# A nanobody against ClpB, replacement by replacement

The starting design is a nanobody (VHH) that sets its CDRs against a largely helical face of its target, the Clp protease ClpB from Gammaproteobacteria, shown here as what may be a single domain. All structures and binding effects described are computational predictions, not measurements.

Target: MAGPVVDLDVSDLEPPEPLLRTLAALKQLPEGHYLRMIHRMKPHLLYEHLPDLGFLADTREGRDGRCEVYLWREGDAAAAQAASQASAGLPPWRE

Starting design: EVQLVESGGGVVQPGGSLRLSCVASRILGPGNIMAWYRQTPGNQRDWLATILAKGAADYADSVKGRFTVSRDNAKNTVYLQMNSLRPEDTALYYCRDVLGNYWGQGTLVTVSS

Structure prediction before any mutation:
Amino acid sequence: MAGPVVDLDVSDLEPPEPLLRTLAALKQLPEGHYLRMIHRMKPHLLYEHLPDLGFLADTREGRDGRCEVYLWREGDAAAAQAASQASAGLPPWRE
Amino acid sequence: EVQLVESGGGVVQPGGSLRLSCVASRILGPGNIMAWYRQTPGNQRDWLATILAKGAADYADSVKGRFTVSRDNAKNTVYLQMNSLRPEDTALYYCRDVLGNYWGQGTLVTVSS
Repeated sequence: MAGPVVDLDVSDLEPPEPLLRTLAALKQLPEGHYLRMIHRMKPHLLYEHLPDLGFLADTREGRDGRCEVYLWREGDAAAAQAASQASAGLPPWRE
Repeated sequence: EVQLVESGGGVVQPGGSLRLSCVASRILGPGNIMAWYRQTPGNQRDWLATILAKGAADYADSVKGRFTVSRDNAKNTVYLQMNSLRPEDTALYYCRDVLGNYWGQGTLVTVSS
């Protein structure tokens, strides 16, 4: 059974495509779900935009060394819990 | 549909500065994202900078520290301040409305001694 994750790998895309794809995915993100976005780096423009969109994020170092950004709607406790469980074994992103 | 018109290009010596403008035909809105690109003959357009409606910006490594993107939302205008220009900055410069995927016609910058 598919879990509450929506996966998006933007690690091979050039700017501004990672931002575009992530914003589109967040717009469609179902209640109770979180977005797991794989990137080459911490996406600072996205972070600047998140408060206006009503989303929260947690950025982790994935097992392959790539950046894993976990995103969910502010106030969505089920999504927040699922994101926390999914990321719990990963260290915080460096820098 | 949005029409974008770039201006401010010209001929400048290495080390010089230019300020490009991009004027939009209508109000761009609070979620608008604008970007600057440049293109040399026979090549794809290269991304240079992105700017959010509230002013947060990001840059390609090749121009970071030399180029600054800014905007005046009251005038529906985005700017690119280009300093410490080099011959390799010679190109046709475009602005783009990123979410709408609208492009201007471009403004030519030539950096030559």

Numbering is sequential along each chain, not by an antibody scheme. The binder's I33 (CDR1) and L99 (CDR3) rest on target L19 and L20, while its W47 (framework) and V98 (CDR3) meet the target's loop residues P15 and P16. In CDR2, T50, L52 and D58 gather around target L45, with L52 also reaching H49 and D58 hydrogen bonding to H44. Binder A56 lies against target E48, and binder K54 forms a salt bridge with target D52.

Each mutant is compared with the parent sequence, the most favored design up to that point.

## P30->R and K54->N

It seems that P30->R and K54->N, placed together in the parent sequence, are unfavorable to predicted binding. Binder position 30, in CDR1, has no lasting hold on the target as either proline or arginine. The shorter, neutral N54 gives up the salt bridge to target D52 and only grazes E48. Neither replacement is kept, and their separate effects cannot be read from this pair.

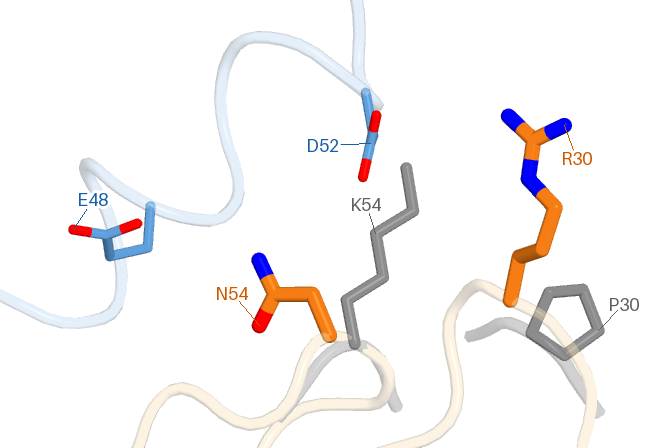
P30->R and K54->N near target E48 and D52, with old side chains in gray, new ones in orange and target residues in blue. Throughout, dashed lines are the polar contacts of just the one model drawn; the text goes by what most predictions agree on, which may be fewer bonds.

## L52->H and V98->Y

L52->H with V98->Y likely disfavors complex formation, and strongly. In the parent, binder L52 covers target L45 and H49, and V98 meets P16. The mutant cannot be placed reliably on the target, so its contacts are unknown. A polar ring at 52 or a bulky one at 98 could each disturb nonpolar packing. The parent stands.

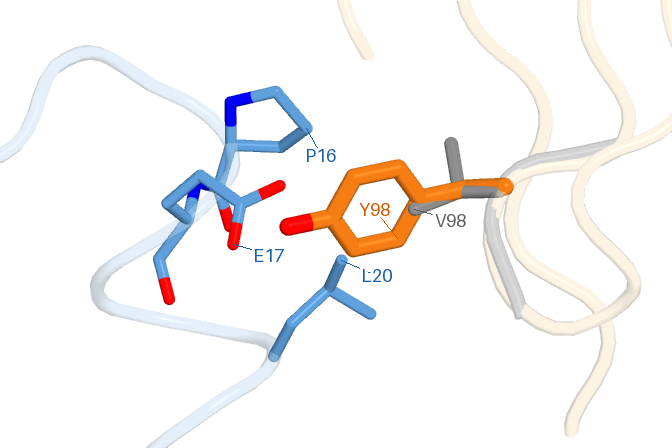
V98->Y beside target P16, E17 and L20, with the mutant laid onto the earlier design's pose.

## I33->L and L99->Y

I33->L and L99->Y in the binder: predicted to be a far poorer binder than the parent sequence. The original residues contact target L19 and L20, respectively, but the mutant has no dependable binding pose. Tyrosine is the larger chemical change, adding a ring and a hydroxyl, although either replacement could be responsible. The pair is dropped.

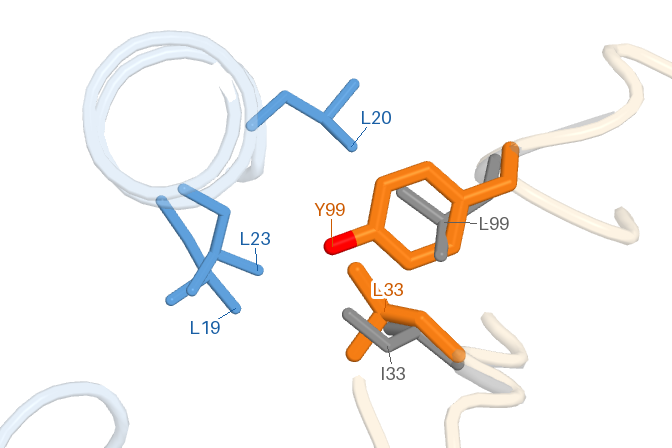
I33->L and L99->Y near target L19, L20 and L23, with the mutant laid onto the earlier design's pose.

## G31->W and I33->L

Introducing G31->W and I33->L into the binder greatly increases its predicted affinity for the target. G31, in CDR1, has no side chain and no stable contact. W31 spreads across target L23, L26, K27, L53 and F55, a mostly nonpolar patch well suited to a broad indole ring. Binder L33 retains target L19 and adds L23.

Elsewhere, binder L99 also reaches L23 and the backbone of P30 hydrogen bonds to target H49, while T50 loses its packing against L45. Burial of more hydrophobic surface plausibly explains the gain, though the replacements' shares are not separated. This mutant becomes the parent.

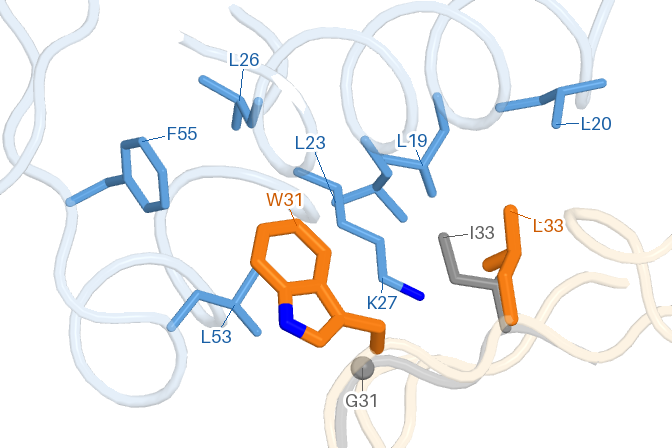
G31->W and I33->L among target L19, L23, L26, K27, L53 and F55, with the old binder laid onto the new pose.

## L33->N and R96->K

With L33->N and R96->K, the binder likely ranks far below the parent sequence. N33 trades packing against target L19 and L23 for a hydrogen bond to H49. In CDR3, K96 loses arginine's faint contact with target P16, and L99 shifts from target L20 to A24. One hydrogen bond may be poor compensation for leaving a hydrophobic surface. Neither replacement is retained.

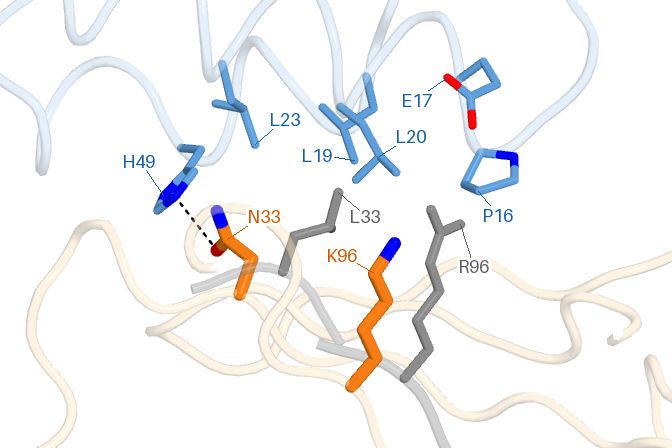
L33->N and R96->K with target P16, L19, L20, L23 and H49.

## V98->P and L99->F

The V98->P, L99->F mutant is predicted to bind the target less strongly than the parent sequence. In the parent, V98 spans target P16 and L20, and L99 spans L20 and L23. P98 keeps only L20 and F99 only L23, while binder L33 moves from L23 to L20. Both new residues are nonpolar, which suggests that shape matters here as well as hydrophobicity. The parent is unchanged.

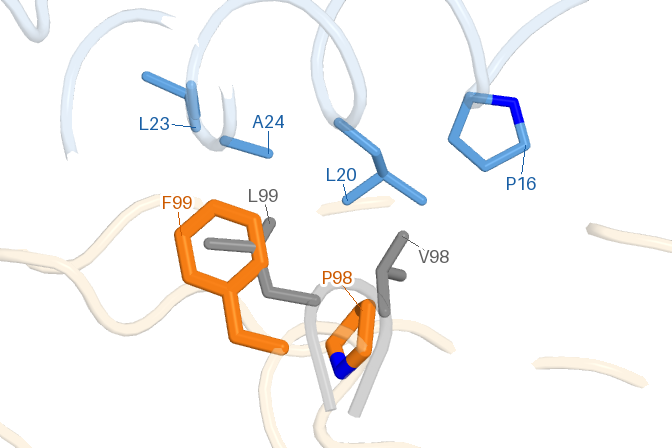
V98->P and L99->F against target P16, L20, L23 and A24.

## L33->M and D58->L

L33->M and D58->L, when placed in the parent sequence, appear highly unfavorable to computed binding. The flexible M33 adds target L20 to L19 and L23, and binder position 58 moves from target L45 to P16. However, binder L99 leaves both L20 and L23 for A24. Methionine may gain its contact at that leucine's expense, though L58 could also be at fault. Both are discarded.

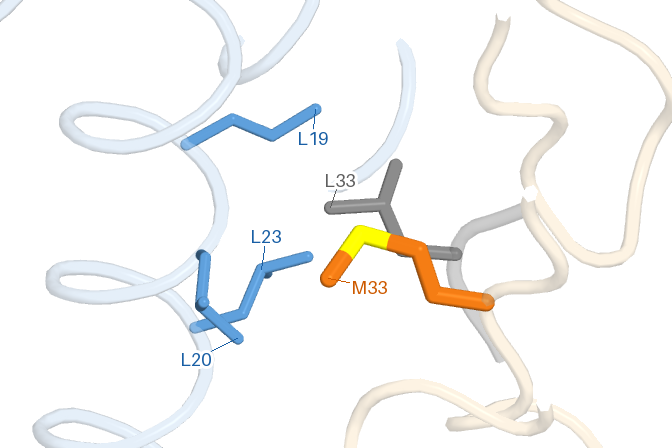
L33->M among target L19, L20 and L23.

## A53->H and A56->D

A53->H with A56->D likely leaves complex formation essentially unaffected. Binder position 53, in CDR2, only brushes target H49 as either residue. A56 lightly touches target L45 and E48, whereas D56 lies more firmly against E48, bringing negative charges together. Added contact and repulsion may cancel, or these peripheral positions may contribute little. The parent is retained.

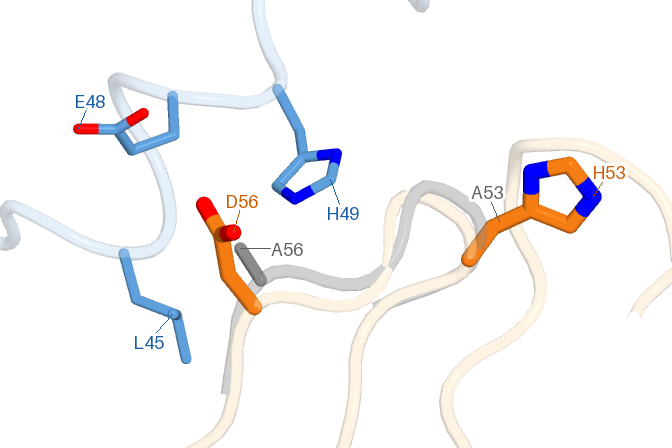
A53->H and A56->D beside target L45, E48 and H49.

## P30->V and L99->Y

P30->V and L99->Y in the binder: expected to be much weaker than the parent sequence. V30 preserves the backbone hydrogen bond to target H49 and adds contact with L53. Y99 keeps target L20 and L23, reaches A24, and hydrogen bonds to the backbone of L23 and A24. Binder L33 also gains L20. These richer contacts do not explain the loss, although Y99 has now featured in two poor mutants. Neither replacement goes forward.

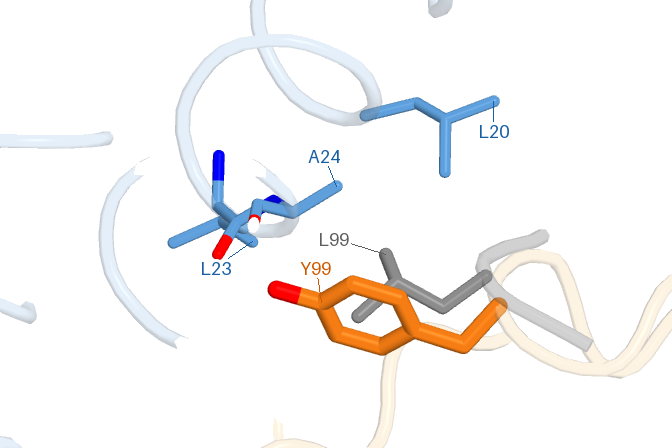
L99->Y against target L20, L23 and A24.

## L33->W and K54->Y

Introducing L33->W and K54->Y sharply decreases the binder's predicted affinity. The parent's L33 fits against target L19 and L23, and its K54 contacts H49 and pairs with D52. With aromatic rings at both positions, no trustworthy pose emerges. Tryptophan may be too large for the space leucine fills, but tyrosine cannot be cleared. The parent stands.

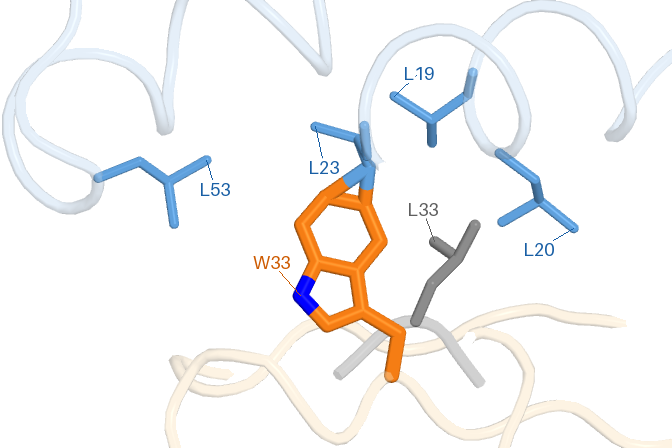
L33->W near target L19, L20, L23 and L53.

## K54->N

With K54->N alone, the binder likely ranks above the parent sequence. N54 stays against target H49 but gives up the salt bridge with D52, so lost contacts offer no explanation for the gain. An exposed ion pair may be worth little once the costs of desolvating and ordering a lysine are paid. The same replacement fared poorly alongside P30->R in the starting design, so its context may matter. N54 joins the parent.

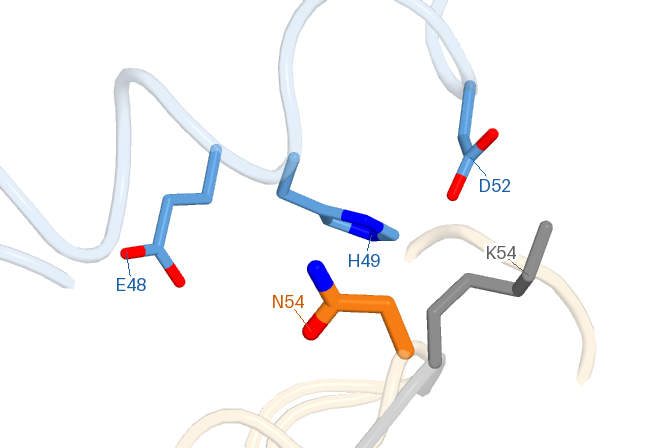
K54->N beside target E48, H49 and D52.

## V98->F

The V98->F mutant is predicted to bind less strongly than the parent sequence. V98 now contacts only target L20, and F98 adds P16. Binder L33 gains L20 and L52 gains L19, but L99 slips from target L20 and L23 to A24. The ring probably crowds its neighbor out of a better position. Valine stays.

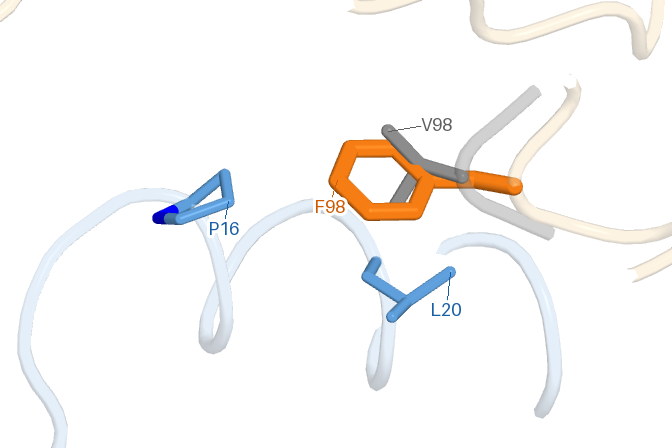
V98->F against target P16 and L20.

## P30->R and A56->G

P30->R and A56->G, placed in the parent sequence, seem favorable to predicted binding. R30 maintains the backbone hydrogen bond to target H49 and now lies against L53, which suits the aliphatic part of its side chain. G56 sheds a faint contact with target E48 and still skims L45.

Arginine found no steady contact in the starting design, so it may depend on the CDR1 arrangement that arrived with W31 and L33. Yet V30 also reached L53 in a poor mutant, and glycine may account for the gain. Both replacements are carried forward.

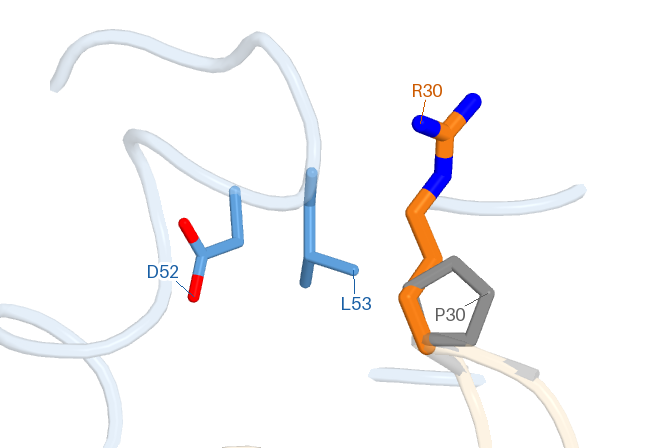
P30->R beside target D52 and L53.

## W31->E and L99->I

W31->E with L99->I likely disfavors complex formation severely. Of the target patch under tryptophan, E31 retains only L53. The β-branched I99 loses target L23 and scarcely reaches L20. Binder R30 and N54 also lose their contacts, while T50 and D58 regain target L45 and H44. A charged glutamate is presumably a poor cover for this nonpolar surface, though both hydrophobic contacts erode together. The parent is kept.

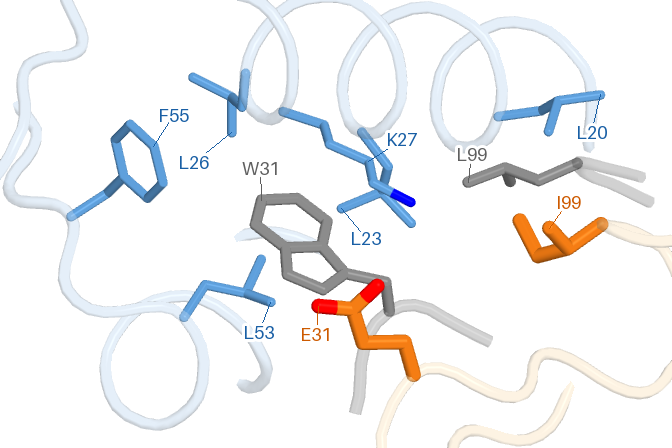
W31->E and L99->I with target L20, L23, L26, K27, L53 and F55.

## R30->Y and T50->N

R30->Y and T50->N in the binder: predicted to be a poorer binder than the parent sequence. Y30 keeps the backbone hydrogen bond to target H49 but turns from L53 to D52. N50, like threonine, only skirts target P16 and L19, and also grazes P15. Losing the L53 contact, or a positive charge near D52, may be costly, but N50 could contribute too. Neither is adopted.

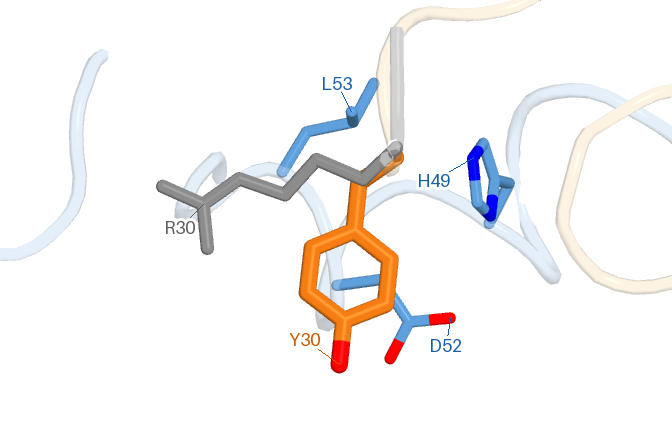
R30->Y near target H49, D52 and L53.

## A53->P

Introducing A53->P greatly decreases the binder's predicted affinity. P53 presses against target H49, which alanine only brushes, and binder L52 gains target L19. However, N54 leaves H49 and hydrogen bonds to the backbone of target E48. Since histidine at 53 was tolerated in an earlier pair, proline's backbone constraint on CDR2 is a likelier cause than its size. Alanine stays.

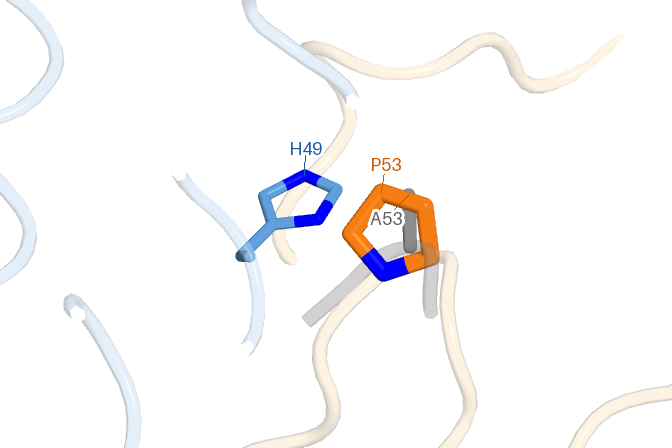
A53->P beside target H49.

## The resulting design

The best design overall carries P30->R, G31->W, I33->L, K54->N and A56->G. It is predicted to bind far better than the starting design, with a confidently modelled interface.

Final design: EVQLVESGGGVVQPGGSLRLSCVASRILGRWNLMAWYRQTPGNQRDWLATILANGGADYADSVKGRFTVSRDNAKNTVYLQMNSLRPEDTALYYCRDVLGNYWGQGTLVTVSS

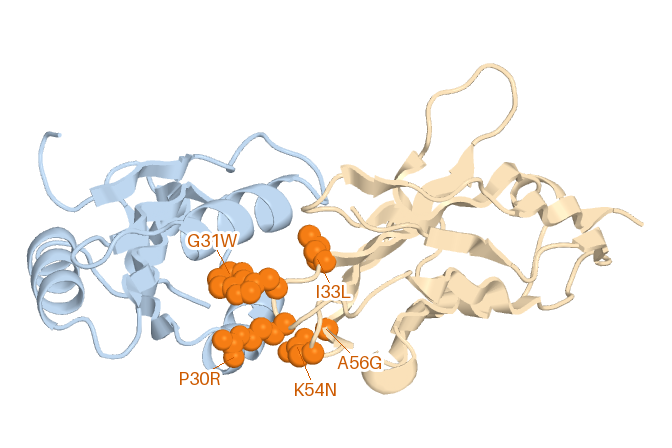
The whole final complex, with the target in pale blue, the binder in pale orange and side chains that differ from the start as orange spheres.

## What this target wants

The predictions favor close hydrophobic packing over the target's helices. Binder position 31 is best served by a broad aromatic, with tryptophan covering target L23, L26, K27, L53 and F55. Leucines at binder 33 and 99 cover target L19, L20 and L23, and a compact valine at 98 meets P16 and L20. Binder W47 rests on the target's P15 and P16, and L52 on L45 and H49.

Around target H49, the predictions favor a backbone hydrogen bond from binder position 30 and a small, neutral asparagine at 54, with no need for a salt bridge to target D52. Arginine at 30 and glycine at 56 are supported as a pair.

The clearest things to avoid are phenylalanine at 98 and proline at 53. Paired replacements also caution against charge at 31, polar or bulkier residues at 33, and departures from leucine at 99. Additional contacts alone do not ensure better predicted binding, particularly when a neighboring side chain is displaced to make them.